Student: How does a binder grip a mostly helical surface where leucine and isoleucine lie among charged and polar side chains? The site I mean is on ribonuclease 3 from Ehrlichia chaffeensis.

The target sequence: MIESISKIIKYNFKNPQLLNEALTHPSLVSKDTLKFNYERLEFLGDAVLNIVISEMLFNIFPKDTEGNLAKKKTALVCGNKLVEVAQSINLGQFIMMSDGERACGGINNFRNLENALEALIGAIYLDGGFTAAQDFIYLFWEHSATHMNVPPQDAKTILQELVQGKRLPAPAYHTIDKSGPDHNPTFTVEVRIPSYQAIQATGHNKKLAEQKAASLMLNQIHNKTK

The starting minibinder, 87 residues long: SEEERLREIIRRGQAYIREGDFEGVYQALDEIDDYMDFLEAAAALYAYIVEEIEDEEEQERLLGELSEGLPRAMAGARRRSARRAAQ

Backbone model:
């Protein structure tokens, strides 16, 4: 039993002919009439994918250089990634192709999968607009993008972003004590933000102590915002 | 109002923390379209853990759980906030 492609892609086409066109391999071109296959939608979908991924990376990695953003984008829009996404939704099963193309393994052909996926993106864009295409691309690319050389993010990250948005000076962290045996130490860290009481916290390493200090400072800020 | 909706999202996030359902926490945070509101809600959830969880080991575990999905949640909130500002 094959599930509806609409449920798999989490998008319901208003114009089902766009979906049919996106899923029509060039091997089905009729000599007697011009039938639209996915090639024009593929062209459009490539552009949409690139801008959505560029914007995604711009927002995920605000401190990356242009060069680093370009390297990440290349990895996310490459043929290997497109095939991976197409396979995860069994896209090949939905592509309409000639008997000859199918007999030659067209359902699993990497180029066919790549092209049909880009065409699907183009079709979603035409049918539902940029937001619909964004949502589709985020559904399948966001996890990969967020894990590209991402440093750990935690309460310190939230605190930094929050004070920055409130136009306050950045939090300052200081290790003020290290105690206990070398194989099981306790670190005490203090975080300071002007206008707030300094907060101390402990942890078995500096990072944990800083995270706890940040979490307690967030509690102080939350209570004062009332 | 938007303030009442934000408070309801925070209350749901707190309930999900009590249940240990961090997928539910991030689903609730994903409903927030404004980046500063997202930061305030995230801060409120961190505050909830440090204020309401007395056992230090459990507190540390829950802080870790909340932080696990934070990169994805922050990226999503930035995108939604940018989209809203463009309207």
């Amino acid at each position: 039993m094959i599930e509806s492609i609409s449920k798999i892609i989490k998008y319901n086409f208003k114009n089902p002919q766009l979906l049919n066109e996106a899923l029509t391999h060039p091997s089905l071109v009729s000599k007697d009439t011009l039938k639209f296959n996915y090639e024009r939608l593929e062209f459009l979908g490539d552009a949409v994918l690139n801008i959505v991924i560029s914007e995604m990376l711009f927002n995920i990695f605000p401190k990356d250089t242009e060069g680093n953003l370009a390297k990440k984008k290349t990895a996310l829009v490459c043929g290997n990634k497109l095939v991976e996404v197409a396979q995860s939704i069994n896209l090949g099963q939905f592509i309409m192709m000639s008997d000859g193309e199918r007999a030659c393994g067209g359902i699993n052909n990497f180029r066919n999968l790549e092209n049909a996926l880009e065409a699907l993106i183009g079709a979603i864009y035409l049918d539902g607009g940029f937001t619909a295409a964004q949502d589709f691309i985020y559904l399948f690319w966001e996890h990969s993008a967020t894990h590209m050389n991402v440093p750990p993010q935690d309460a310190k990250t939230i605190l930094q972003e929050l004070v920055q948005g409130k136009r306050l000076p950045a939090p300052a962290y200081h290790t003020i004590d290290k105690s206990g045996p070398d194989h099981n130490p306790t670190f005490t860290v203090e975080v300071r933000i002007p206008s707030y009481q300094a907060i101390q916290a402990t942890g078995h390493n500096k990072k944990l102590a800083e995270q706890k200090a940040a979490s307690l400072m967030l509690n102080q800020i939350h209570n004062k915002t009332k | 109002s938007e303030e009442e909706r934000l408070r309801e999202i925070i209350r749901r996030g707190q309930a999900y923390i009590r249940e240990g359902d961090f997928e539910g926490v991030y689903q609730a945070l994903d409903e927030i379209d404004d980046y500063m509101d997202f930061l305030e809600a995230a801060a409120a959830l961190y505050a909830y853990i440090v204020e309401e969880i007395e056992d230090e080991e459990e507190q540390e575990r829950l802080l870790g759980e909340l932080s696990e999905g934070l990169p994805r949640a922050m990226a999503g909130a930035r995108r939604r906030s940018a989209r809203r500002a463009a309207q």

Tutor: It has to cover the greasy parts without stranding charges away from water or a partner. The binder's third helix meets target I158, L162 and L218, while its fourth reaches D154, L208 and K212. All structures and outcomes here are computed, with no experiment behind them.

Student: Suppose Y35K and R83K are introduced into the binder. What happens to its binding?

Tutor: It probably weakens. Binder Y35 hydrogen-bonds to target E161, while R83 has no regular partner. Lysine could in principle pair with that glutamate, but this candidate has no reliably modelled placement, so contacts cannot explain the loss. The starting sequence remains the working design.

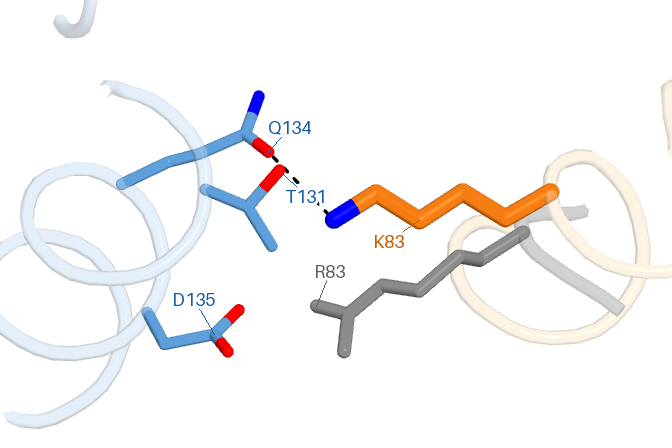
R83K near target T131, Q134 and D135, with the old side chain gray, the new one orange and target residues blue. The close-ups each come from a single predicted structure, whose polar contacts are dashed; the discussion ignores those that don't recur across predictions.

Student: Would Y46I hurt how this binder sticks to the target?

Tutor: Yes, it's predicted to hurt. The third-helix tyrosine lies against target D154, A155 and I158. Isoleucine meets P152 and S215 instead, the binder shifts, and its E56 loses a salt bridge to target K212. The broad ring may help seat the helix, and it stays.

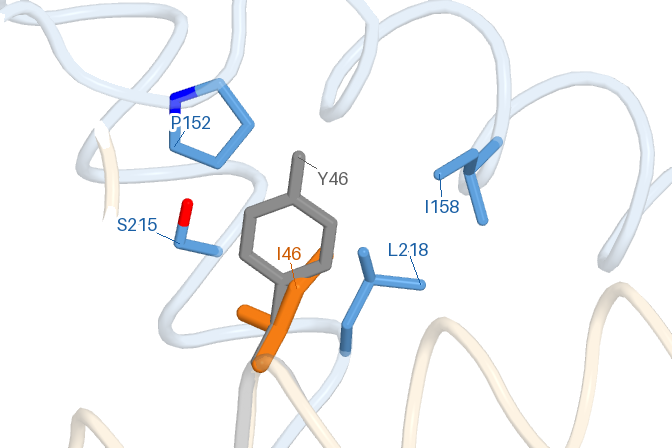
Y46I with target P152, I158, S215 and L218, the old binder overlaid on the new pose.

Student: What happens to binding if we go with A44L?

Tutor: It improves greatly in the prediction. Alanine at this third-helix position makes no lasting contact, whereas leucine reaches target H222. Binder E60 also picks up target H204. The longer nonpolar side chain probably covers histidine surface that alanine leaves unused. A44L enters the working design.

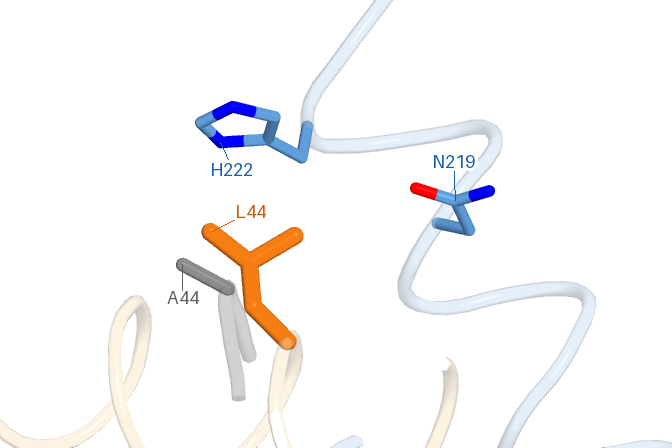
A44L beside target N219 and H222.

Student: Does Y46S with E60L reduce binding to the target?

Tutor: Yes, predicted binding falls sharply, and no convincing complex emerges. Serine removes the ring that covers target D154, A155 and I158. Leucine cannot make the hydrogen bond that E60, on the fourth helix, forms with target H204. Either loss could be responsible, and neither substitution is kept.

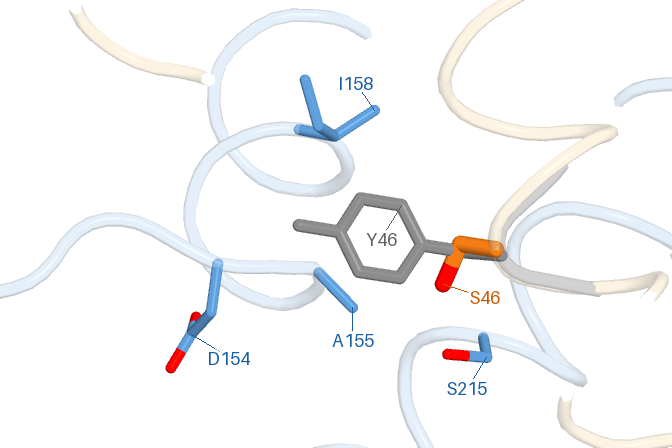
Y46S with target D154, A155, I158 and S215, the candidate overlaid on the earlier pose.

Student: Suppose we introduce V50R. How does binding respond?

Tutor: It probably becomes much weaker, with no dependable docking. Valine, on the third helix, nestles against target K212, S215 and L216. Arginine likely crowds that spot and brings a positive charge close to the lysine. Valine stays.

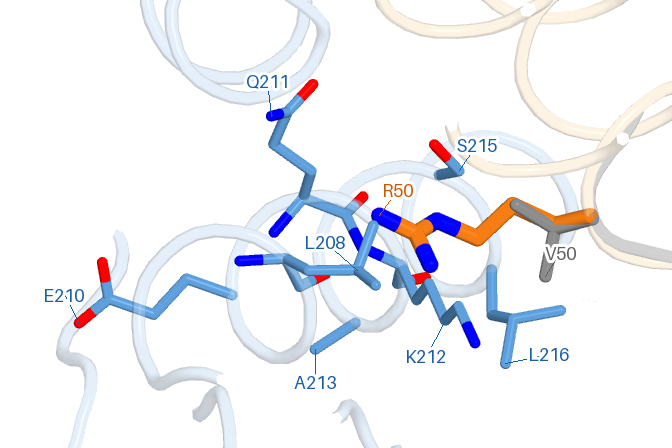
V50R amid target L208, Q211, K212, S215 and L216, the candidate overlaid on the earlier pose.

Student: Would R83M hurt the binder's hold?

Tutor: No, likely no real effect. In the working design, R83 on the fourth helix touches target T131 and forms a salt bridge with D135. Methionine keeps neither, suggesting this outlying charge pair contributes little. The working design is unchanged.

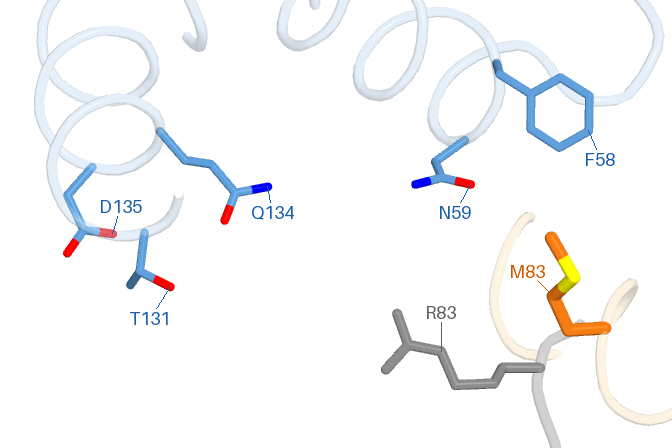
R83M near target N59, T131, Q134 and D135.

Student: What happens if we go with L63F and S67N?

Tutor: Predicted binding improves. Both sit on the fourth helix. Leucine only grazes the target, while phenylalanine rests against L208, Q211 and K212. Asparagine keeps serine's contact with target D154 and adds a hydrogen bond to Q211. Fuller packing and the new bond are both plausible causes, and the pair joins the working design together.

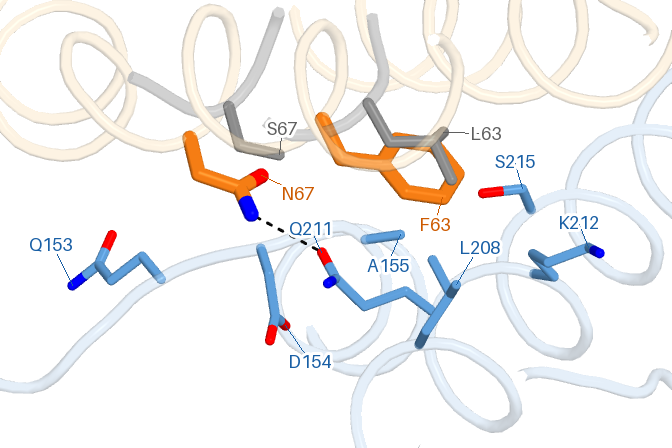
L63F and S67N with target D154, L208, Q211 and K212.

Student: Does E56F with F63M reduce binding?

Tutor: Yes, it's expected to. Phenylalanine at 56 still touches target G203 and H204, but gives up glutamate's contact with L208 and salt bridge to K212. Methionine at 63 also loses L208. Binder E60 takes over the bridge, so poorer coverage of the leucine may matter more. Both are dropped.

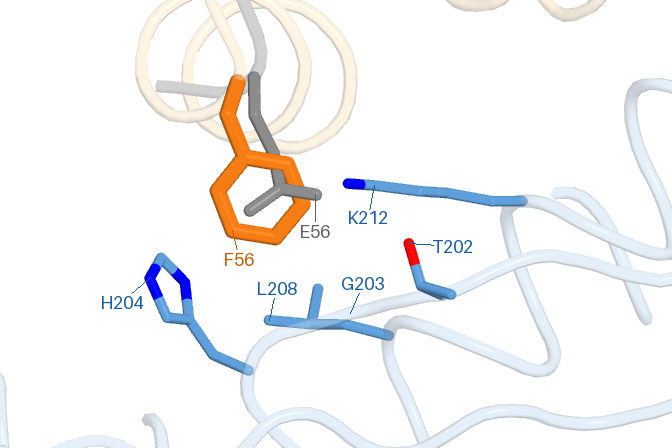
E56F beside target G203, H204, L208 and K212.

Student: Suppose A43G and V50F go in. What becomes of binding?

Tutor: It probably weakens. On the third helix, alanine contacts target L218, which glycine only brushes. Phenylalanine keeps K212 and L216 but loses S215, and binder E40 loses target L162 and its salt bridge to K166. The bulky ring may displace the helix, though glycine could also contribute. We keep neither from this candidate.

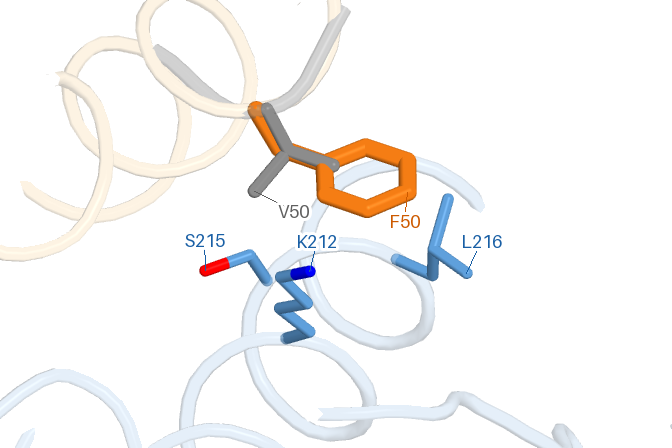
V50F with target K212, S215 and L216, the old binder overlaid on the new pose.

Student: Would V50S with P71L hurt binding?

Tutor: Yes, it's predicted to hurt badly. Serine hardly reaches target K212, S215 and L216, which valine covers. Leucine, on the fourth helix, keeps proline's contact with target Q153 and adds I60, T146 and V150. Those additions may not offset the lost valine, or replacing proline may itself be costly. The working design stands.

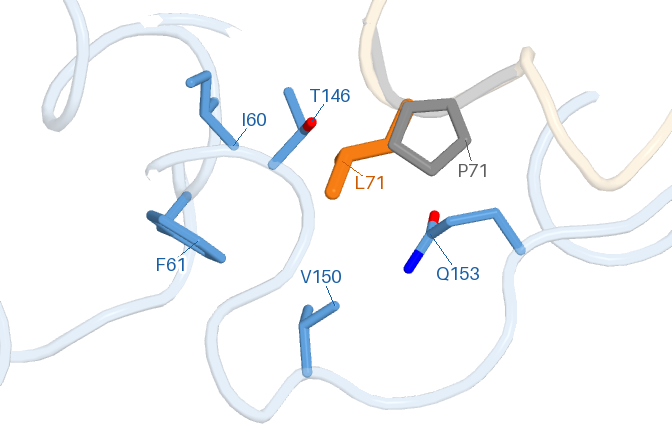
P71L with target I60, T146, V150 and Q153, the old binder overlaid on the new pose.

Student: What happens to binding with A43K?

Tutor: It gets much weaker in the prediction, and the binder finds no trustworthy position. Alanine faces target L218, in a hydrophobic patch with I158 and L162. A long, charged lysine probably has neither room nor a partner there, so it is discarded.

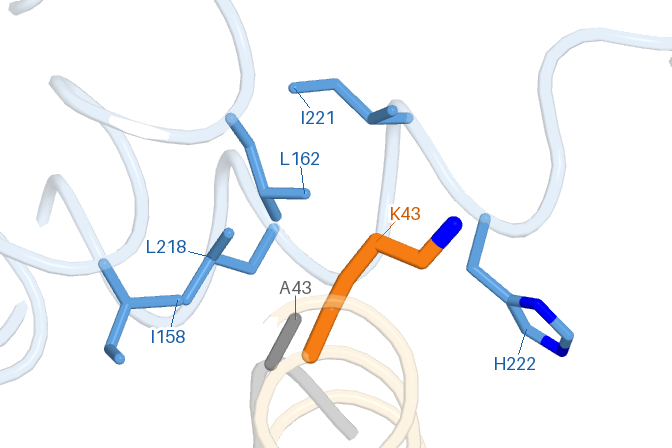
A43K among target I158, L162, L218, I221 and H222.

Student: Does Y46R with N67S reduce binding?

Tutor: Yes, heavily, by prediction, leaving no credible arrangement to inspect. Arginine might seem suited to target D154, but tyrosine also covers nonpolar A155 and I158. Serine undoes the asparagine that hydrogen-bonds to Q211. Since earlier designs dock with S67, arginine is the likelier culprit. Neither is adopted.

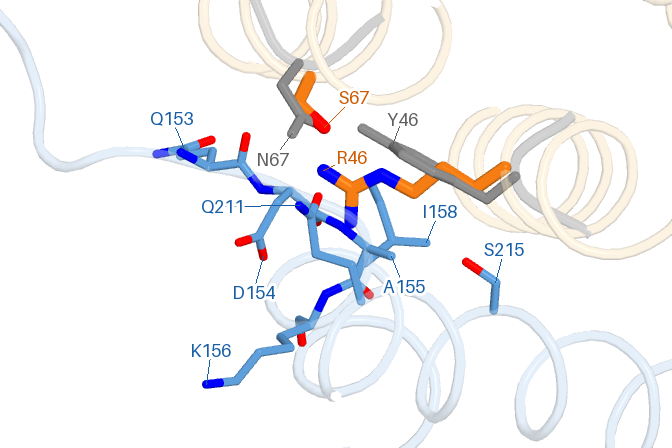
Y46R and N67S with target D154, A155, I158 and Q211, the candidate overlaid on the earlier pose.

Student: Suppose we introduce L39I. What happens?

Tutor: Probably little change at all in binding. Both isomers reach from the third helix to target I158, E161 and L162, with some neighboring contacts gained and others lost. Similar hydrophobic bulk seems sufficient, and leucine stays.

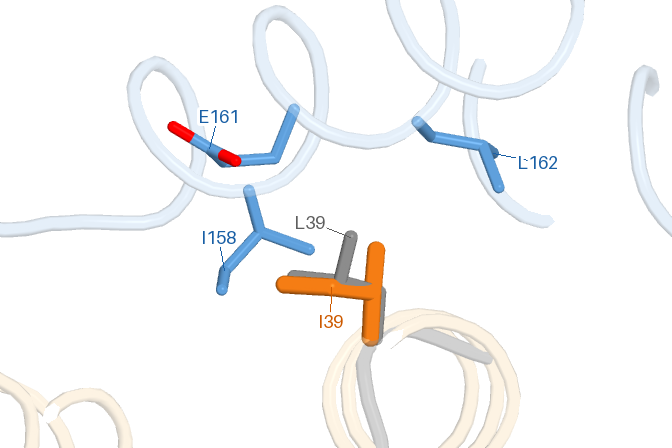
L39I against target I158, E161 and L162, the old binder overlaid on the new pose.

Student: Would Y35W with A43G hurt how the binder sticks?

Tutor: No, it should help, actually. Tryptophan trades tyrosine's hydrogen bond with target E161 for packing against that residue. Glycine only skims I158, S215 and L218, and binder M36 gains target L162. The larger ring may cover more surface, or glycine may let the helix settle closer. Glycine also appears in the weaker V50F candidate, so its own effect is unclear. Both enter the working design.

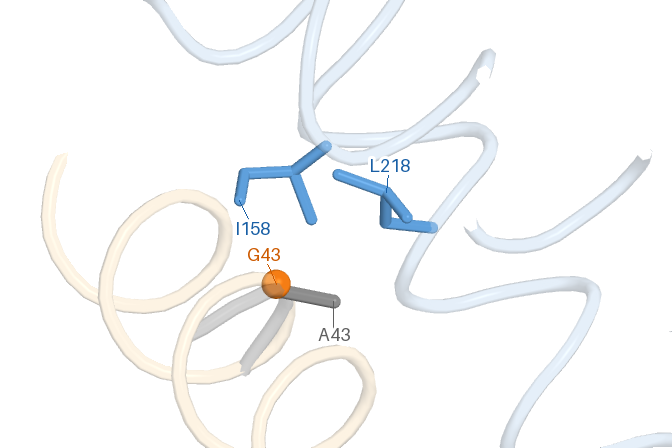
A43G near target I158 and L218, the old binder overlaid on the new pose.

Student: What happens if we go with R78Y and R83Q?

Tutor: Nothing really; predicted binding is roughly unchanged. Tyrosine on the fourth helix gives up arginine's salt bridge to target E161 and leans on target P62 and K63, perhaps an even trade. Neither residue at binder position 83 engages the target consistently here. Both arginines remain.

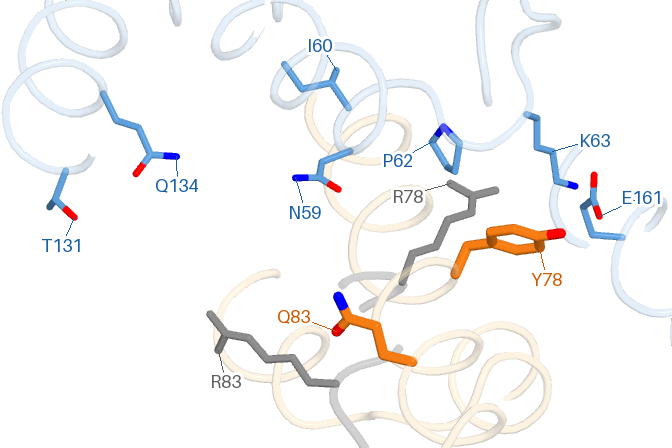
R78Y and R83Q with target P62, K63, T131 and E161.

Student: Does E40Q reduce binding?

Tutor: No, binding is expected to hold. Glutamate on the third helix hydrogen-bonds to target H222, and glutamine does too while also resting against it. The negative charge therefore seems dispensable. With no clear gain, E40 stays.

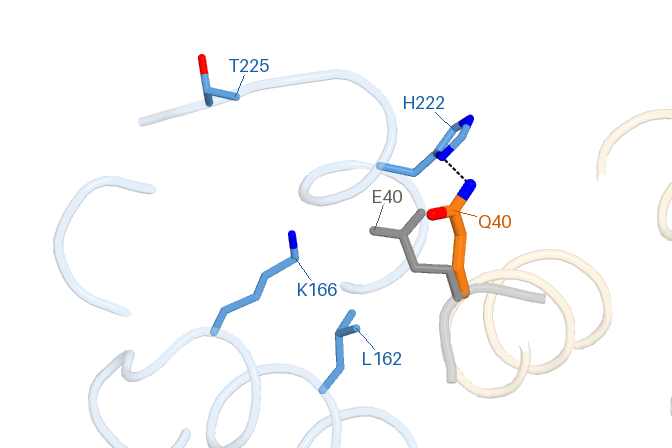
E40Q near target L162, K166 and H222.

Student: Suppose R72F and M74Q are introduced. How does binding fare?

Tutor: It probably weakens a great deal. On the fourth helix, R72 just grazes target E142 and T146, and phenylalanine finds no regular partner. M74 lies against target T157 and I158, whereas glutamine merely brushes P151. Binder W35, E40 and A42 lose contacts too. Removing the nonpolar methionine is a plausible cause, though it isn't tested alone. Neither is kept.

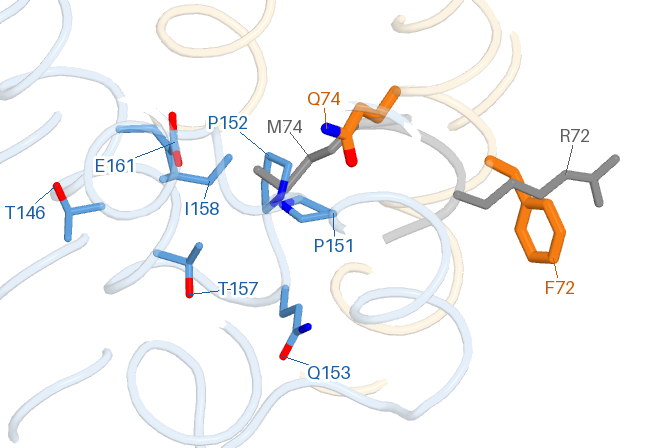
M74Q and R72F with target T146, P151, T157 and I158.

Student: Would Y46I with F63L hurt binding?

Tutor: Yes, it's predicted to hurt severely. Isoleucine touches target Q153, D154 and A155 but loses I158, while leucine lets go of L208, Q211 and K212. The binder shifts, and its L39 and A42 also leave target I158. The two rings probably help hold their helices in place, so both stay.

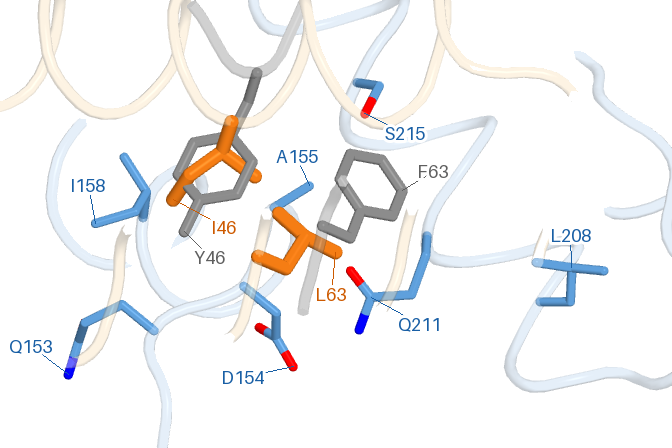
Y46I and F63L with target D154, A155, I158, L208 and Q211.

Student: Which design is best overall?

Tutor: The working design carrying Y35W, A43G, A44L, L63F and S67N. Its modelled interface is confident, and its predicted binding is far better than the start's.

Its sequence: SEEERLREIIRRGQAYIREGDFEGVYQALDEIDDWMDFLEAAGLLYAYIVEEIEDEEEQERLFGELNEGLPRAMAGARRRSARRAAQ

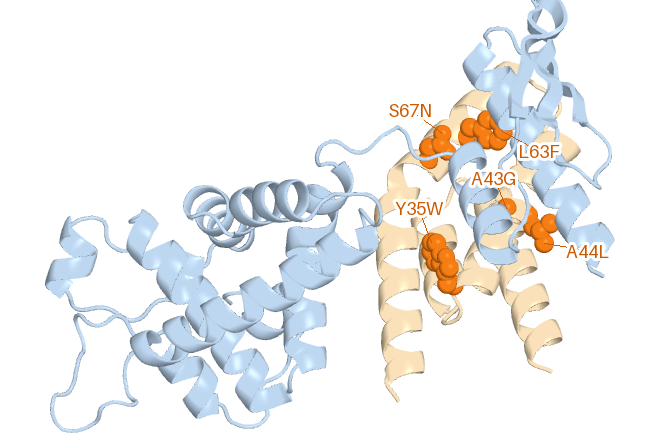
The final complex, with the target pale blue, the binder pale orange and side chains that differ from the start as orange spheres.

Student: So what does this target want from a binder?

Tutor: The predictions favor nonpolar cover around target I158, supplied by binder Y46, M74 and leucine or isoleucine at 39. They favor leucine at 44 against target H222, the clearest single gain, and a compact valine at 50 against K212 and L216. Position 43 suits alanine or glycine. F63 against target L208 and W35 against E161 also look useful, though each arrives with another substitution.

Polar binder residues fit where they have partners: N67 with target Q211, E60 with H204, E56 with K212, and glutamate or glutamine at 40 with H222. Binder positions 78 and 83 appear tolerant.

The predictions argue against long, positively charged side chains at binder positions 43 and 50, and against giving up Y46, since every candidate that replaces it fares worse. Paired substitutions also suggest avoiding serine or phenylalanine at 50, smaller side chains at 63 and a polar one at 74.